User: The target is a MerR-family DNA-binding transcriptional regulator from Actinomycetes: MSELSISELRARTGLASSALRFYERKGLLHATRRAGGKRIYDEDAVEQVALIDLLKRAGFSLSEIAALVGPTGRTAPDWRDAASAKLRELDDRIHQIQQAQKALRHALDCEHDRLDDCPVHHRILQAHAKALATAAKTTSPTPNR

The starting design is a 75-residue minibinder: GPYLTREEKIAAIRAVVRDFVAGGTTLFDAQNAIDRILALVGPGDEDEDDPEFMDFVVRMSDIIDEAAERRRAAQ

In silico complex, binder last:
């Protein structure tokens, strides 16, 4: 049998039924039929949910996901440009996370009683301040004023 | 608690949206806000089968999504 109940789809994807119902209401997931008032899905639903969740975790908005995969749940032909732009955005966030990790690793390894007394801590913060100043120079002023 | 009325769920969901709009700034803030909303619906809850309630949930998620998009566009 290639058909899945919502409980089986939940078990296969690790998502709560509320999340699966939400994706259905958004038009991102479709039951293939109903049996006794219960939604029935096919095996393709497992990969469809996994794709939606992956894109959500990659930082696509729900509207971007809907545009990218369409109502049939297939990946759109122009997906490469969207993926490339998202990879650049994620690289920037990885850099920010790595700087926070460096600061926390040092704080946990520092033998000083206070972080304010630690020269390495101050060097990490100065390097981050320099990165913030550089990012400000390359960013256009926001139009929300 | 485990026994929220629909009215209490609606109020809690609106509070999540309000808190995100007031202070959420990151990729993960928007994802966390939507996940918190979905946790309030709860498994086995008749509200998740009610199309009017789920339309409300979708509208709240759209507010979060739009606010996050505007902040990204402004950066």
């Amino acid at each position: 049998m290639s058909e899945l109940s919502i409980s089986e789809l939940r078990a296969r994807t690790g998502l709560a039924s509320s999340a699966l119902r939400f994706y259905e209401r958004k038009g991102l997931l479709h039951a293939t039929r109903r049996a006794g008032g219960k939604r029935i899905y096919d095996e393709d639903a497992v990969e469809q949910v996994a794709l939606i969740d992956l894109l959500k975790r990659a930082g696509f908005s729900l509207s971007e996901i809907a545009a990218l995969v369409g109502p049939t749940g297939r990946t759109a032909p122009d997906w490469r440009d969207a993926a490339s732009a998202k990879l650049r955005e994620l690289d920037d966030r990885i850099h920010q996370i790595q700087q926070a990790q460096k600061a926390l690793r040092h704080a946990l390894d520092c033998e000083h009683d206070r972080l304010d007394d630690c020269p390495v801590h101050h060097r990490i913060l100065q390097a981050h301040a320099k990165a913030l100043a550089t990012a400000a120079k390359t960013t256009s002023p926001t139009p929300n004023r | 608690g485990p026994y929220l009325t629909r009215e209490e769920k609606i109020a809690a969901i609106r509070a999540v949206v309000r808190d995100f709009v007031a202070g959420g700034t990151t990729l993960f803030d928007a994802q966390n806000a939507i996940d918190r909303i979905l946790a309030l619906v709860g498994p086995g809850d008749e509200d998740e089968d009610d199309p009017e309630f789920m339309d409300f949930v979708v509208r709240m998620s759209d507010i979060i999504d739009e606010a996050a998009e505007r902040r990204r566009a402004a950066q």

How does it sit on the target?

Advisor: Mainly through its second and third helices. Binder L38, M54, V57 and V58 gather around target F22, while binder D55 and D62 form salt bridges with target R25 and K26. Binder D65 hydrogen-bonds to the backbone of target L62 and S63. All structures and binding effects here are computed, not measured in an experiment.

User: Does Q31→I reduce the binder's affinity?

Advisor: No, predicted affinity stays about the same. In helix 2, isoleucine rests against target K56 as glutamine did, while binder E48 loses its hydrogen bonds to target S17 and S18. The starting design remains the parent, the design each new substitution is made on.

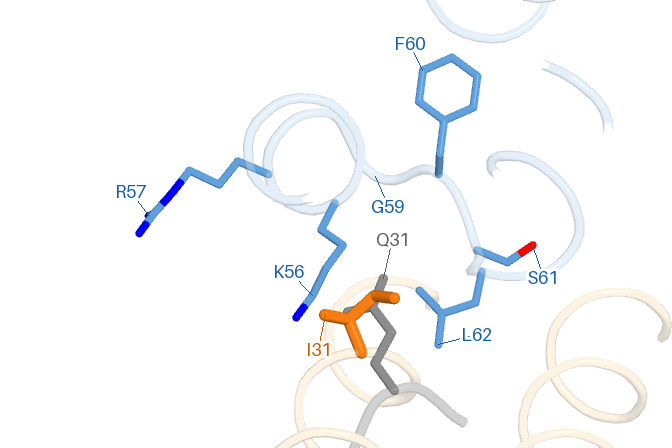
Q31→I, with the old side chain gray, the new one orange, and target residues including K56 and L62 blue. Dashes in these pictures mark polar contacts in a single prediction; the description keeps to bonds found in a majority of the models.

User: Is L38→S better, worse or the same as the parent?

Advisor: Worse, by prediction, so leucine stays. From helix 2 it touches target A19 and F22, and its backbone hydrogen-bonds to target S18. The serine variant cannot be placed reliably; a small polar group probably covers this hydrophobic patch poorly.

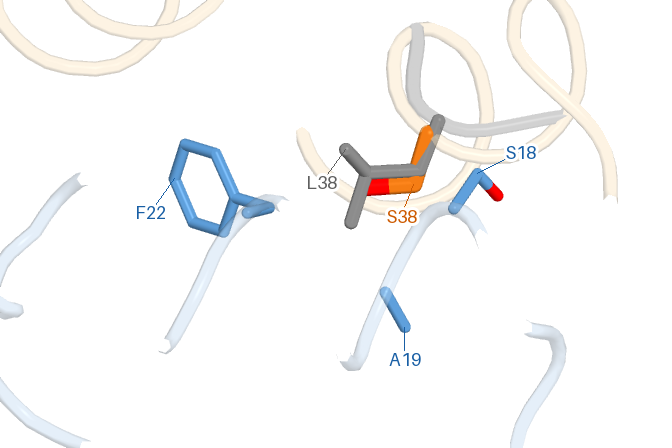
L38→S laid onto the earlier pose, beside target S18, A19 and F22.

User: Is binding preserved with R70→K?

Advisor: Yes, modelled binding is essentially preserved, and the parent stands. Both side chains are positive, and neither keeps in contact with the target from this helix 3 position.

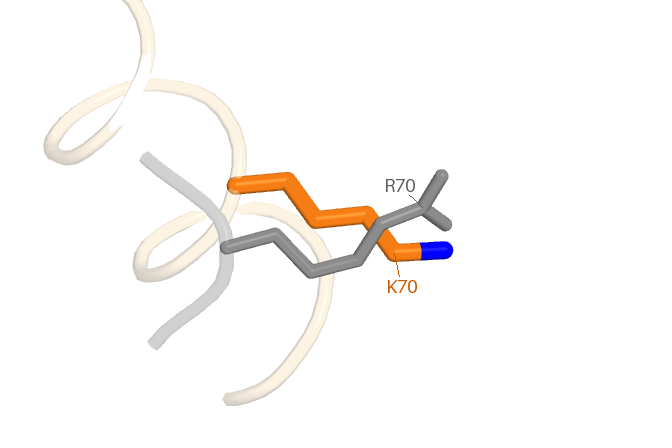
R70→K, with no target residue near enough to draw.

User: Can Q31→Y out-bind the parent?

Advisor: Yes, by a large predicted margin, and it becomes the parent. Tyrosine retains glutamine's contact with target K56, reaches target L62, and hydrogen-bonds to the backbone of target F60 and L62. Binder R72 gains a bond to the target G59 backbone, though binder D35 loses its salt bridge to target K56. A ring tipped with a hydroxyl seems to offer reach and polarity that isoleucine lacks.

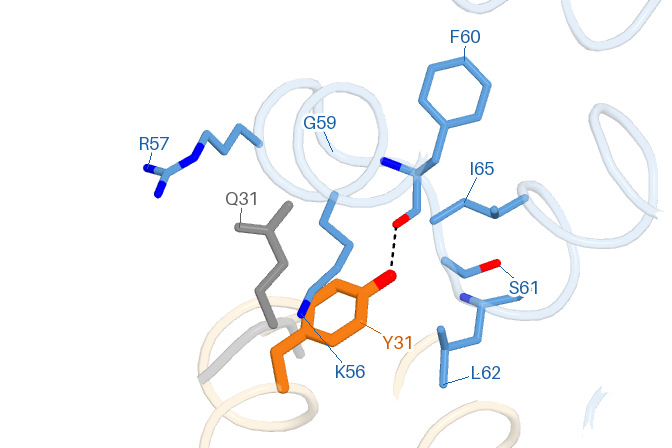
Q31→Y near target K56, F60, S61 and L62.

User: What does G42→S do to affinity?

Advisor: It raises predicted affinity and is carried forward. Neither loop residue steadily touches the target, but the binder shifts. Its F28 meets target K56 and R57, and its Y31 meets target S61, while some contacts go, including Y31's bond to target F60. The effect looks indirect, perhaps because serine restricts a loop that glycine leaves flexible.

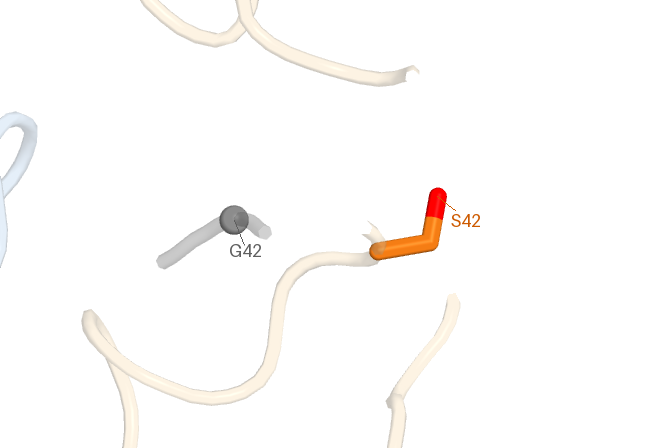
G42→S, with the old binder laid onto the new pose.

User: Does Y31→W favour binding or disfavour it?

Advisor: It disfavours binding in the model, so tyrosine stays. Tryptophan lies against target K56 and L62, but bonds to the backbone of target F60 in place of L62 and gives up the contact with target S61. The larger ring apparently fits this site less well.

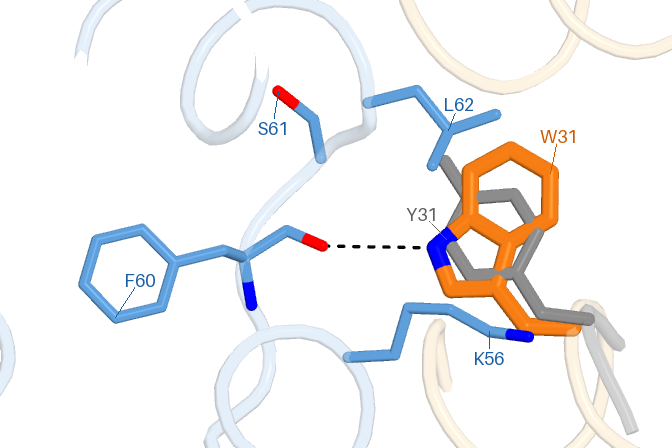
Y31→W beside target K56, F60, S61 and L62.

User: Does E48→D reduce affinity?

Advisor: No, computed affinity is left about as it is, and the parent is unchanged. In this parent, the loop glutamate only grazes target R21, as does aspartate, so shortening it probably has little to disturb.

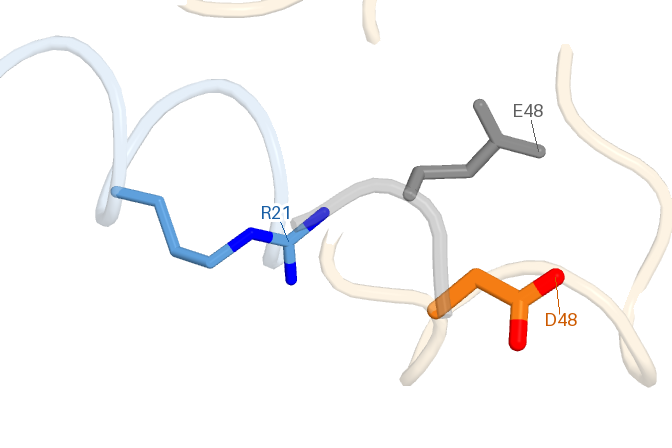
E48→D near target R21.

User: Is Y31→Q better, worse or the same for binding?

Advisor: Far worse, as predicted, and it is dropped. Glutamine touches target K56 and bonds to the target F60 backbone, but tyrosine's contacts with target S61 and L62 vanish. Binder F28 also slips from target K56 and R57 to A58 and G59. A hydrogen bond alone seems unable to replace the ring.

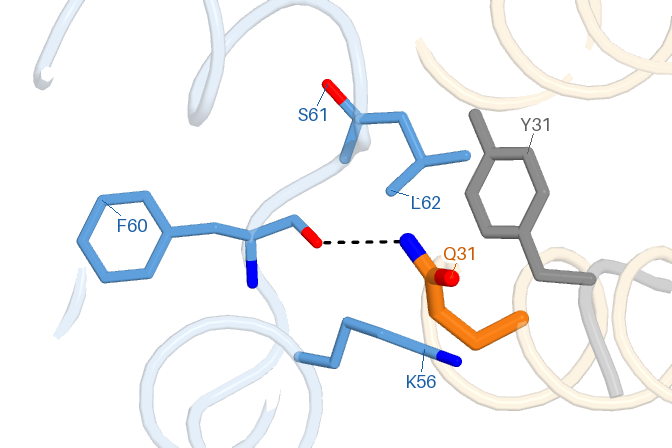
Y31→Q with target K56, F60, S61 and L62.

User: Is binding preserved with D65→H?

Advisor: No, predicted binding is reduced, so aspartate stays. In helix 3 it pairs with target K26 and hydrogen-bonds to target S63 and the L62 and S63 backbone. Histidine bonds to target S61 but loses those links. A carboxylate probably better suits the exposed backbone NH groups at the start of this target helix.

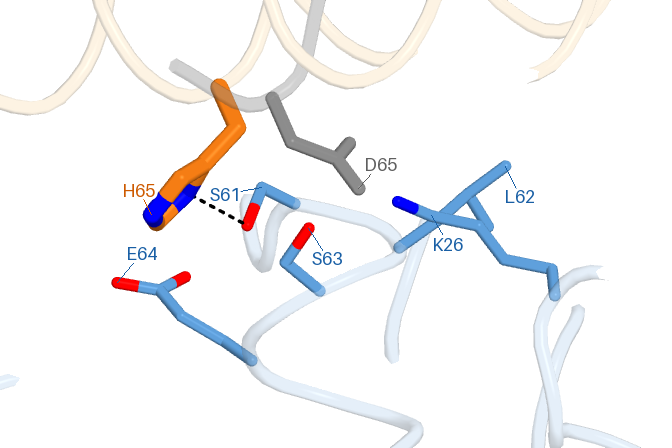
D65→H near target K26, S61, L62 and S63.

User: Can Y31→T out-bind the parent?

Advisor: No, it is predicted to fall far short and is set aside. Threonine touches only target K56, leaving target S61 and L62 behind. The pose shifts, and binder D35 loses its hydrogen bond to target Y23. Threonine has a hydroxyl, but is presumably too short to place it where tyrosine does.

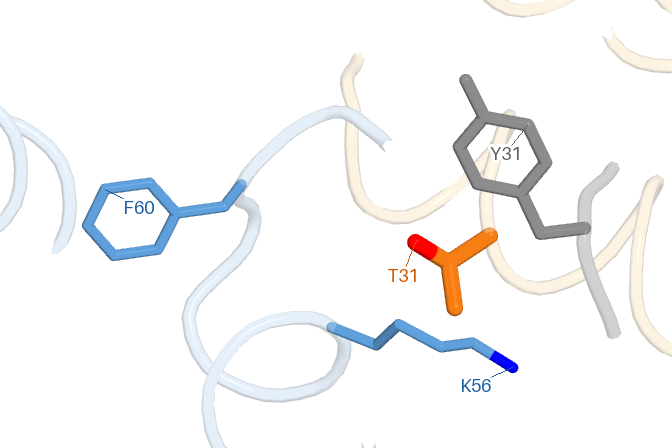
Y31→T near target K56 and F60, with the old binder laid onto the new pose.

User: What does D65→E do to affinity?

Advisor: Nothing meaningful; expected affinity holds steady, and the parent keeps D65. Glutamate loses the salt bridge to target K26 but retains the bonds to the target L62 and S63 backbone and adds one to target S61. That suggests the carboxylate's hydrogen bonding matters more than its salt bridge. Binder Y31 also loses its bond to target L62 in this step, so that bond alone is unlikely to explain tyrosine's value.

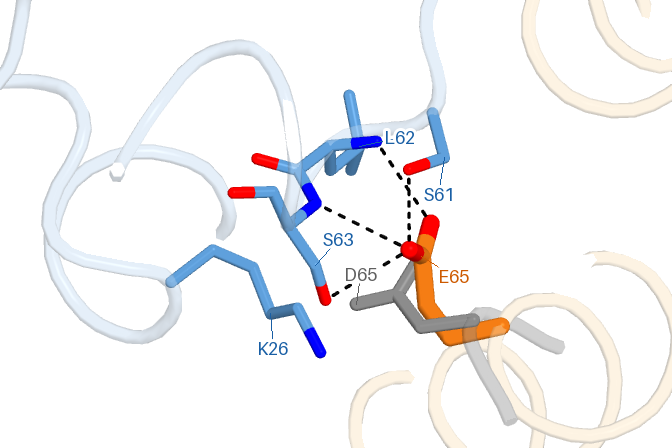
D65→E beside target K26, S61, L62 and S63.

User: Does S42→N favour binding or disfavour it?

Advisor: It disfavours predicted binding, and serine is retained. Asparagine has no lasting target contact either, yet several changes that came with serine reverse: binder F28 leaves target K56 and R57, and binder L27 returns to target G59. The contacts don't reveal why this loop prefers serine.

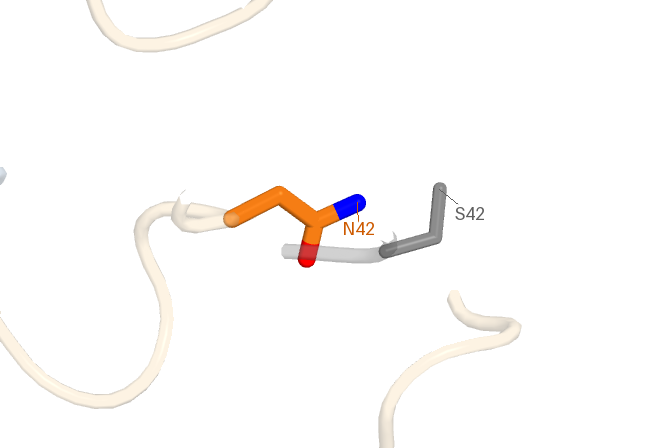
S42→N, with the old binder laid onto the new pose.

User: Does S61→Q, on the binder, reduce affinity?

Advisor: Yes, predicted affinity drops sharply, so the parent stands. Binder S61, in helix 3, sits against target F22 and hydrogen-bonds to target K26. Glutamine yields no dependable pose, possibly because there is too little room for it.

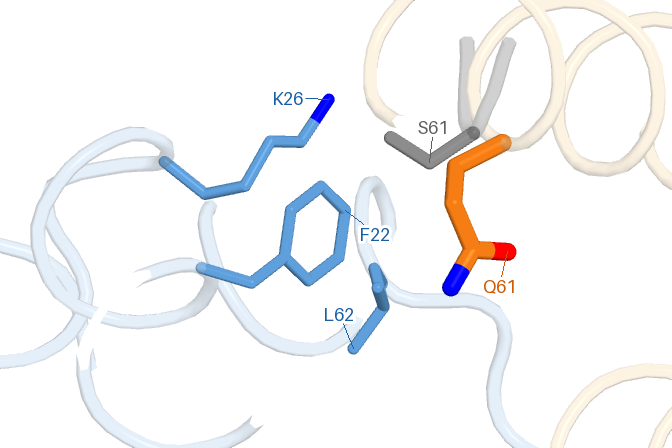
Binder S61→Q near target F22, K26 and L62.

User: Is binder S61→W better, worse or the same as the parent?

Advisor: Far worse in the prediction, and serine again stays. Its contacts with target F22 and K26 give way to an uncertain placement. With both a polar and an aromatic replacement faring badly, size is the likeliest problem.

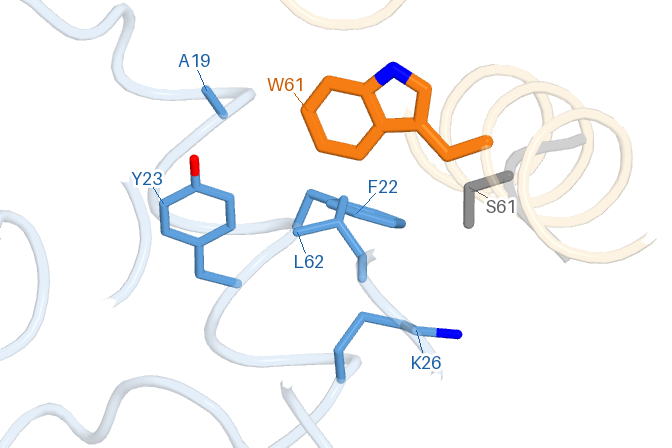
Binder S61→W among target A19, F22, Y23, K26 and L62.

User: Is binding preserved with D35→L?

Advisor: Preserved and improved, the model predicts, making this the parent. Aspartate, in helix 2, had a hydrogen bond to target Y23 and a salt bridge to target K56. Leucine instead nestles against target A19, F22 and Y23, while binder N32 picks up a hydrogen bond to target K56. Covering this largely nonpolar patch seems worth more than the charge pair.

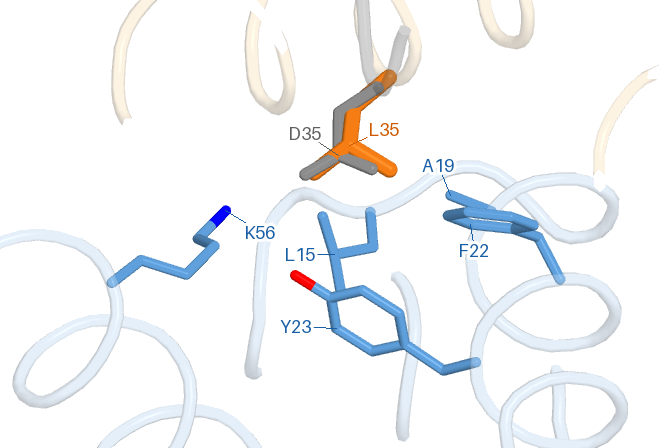
D35→L beside target A19, F22, Y23 and K56.

User: Can Y31→Q out-bind this parent?

Advisor: No, its computed binding falls far short, and it is not kept. Tyrosine here lies against target K56, S61 and L62 and bonds to the L62 backbone, whereas the glutamine variant has no trustworthy pose. Binder L35 apparently cannot make up for losing the ring.

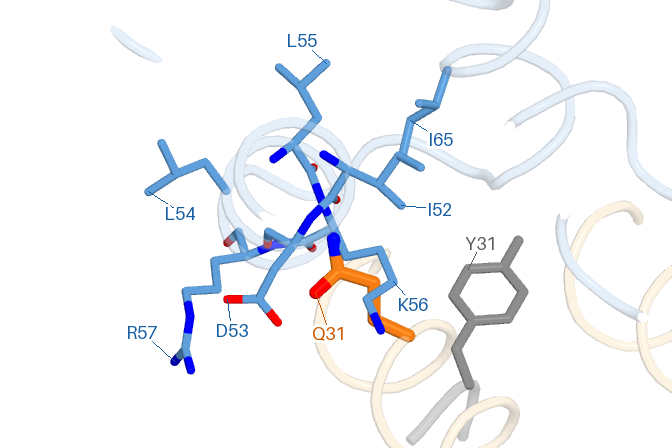
Y31→Q laid onto the earlier pose, near target D53, K56 and R57.

User: Which design is best overall?

Advisor: The one carrying Q31→Y + D35→L + G42→S, predicted to bind far better than the start, with a confidently modelled interface: GPYLTREEKIAAIRAVVRDFVAGGTTLFDAYNAILRILALVSPGDEDEDDPEFMDFVVRMSDIIDEAAERRRAAQ

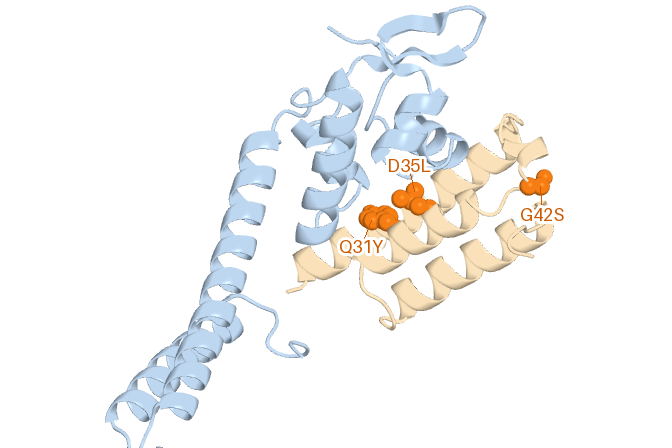
The final complex, with the target pale blue, the binder pale orange, and side chains that differ from the start as orange spheres.

User: What does this target want from a binder?

Advisor: The predictions favour hydrophobic cover around target F22, supplied by leucines at binder 35 and 38 alongside M54, V57 and V58. They favour tyrosine at binder 31, spanning target K56 to L62, and a carboxylate at binder 65, either aspartate or glutamate, facing the backbone around target S63. Small serine suits binder 61, and serine at binder 42 seems to help indirectly, through the pose. Binder D55 and D62 keep their salt bridges to target R25 and K26, though no step tests them.

The predictions argue against bulk at binder 61, serine at 38, histidine at 65 and asparagine at 42. Replacing binder Y31 with glutamine or threonine is very costly, and even tryptophan loses ground. Conservative substitutions at binder 48 and 70, which have little or no target contact, make little predicted difference.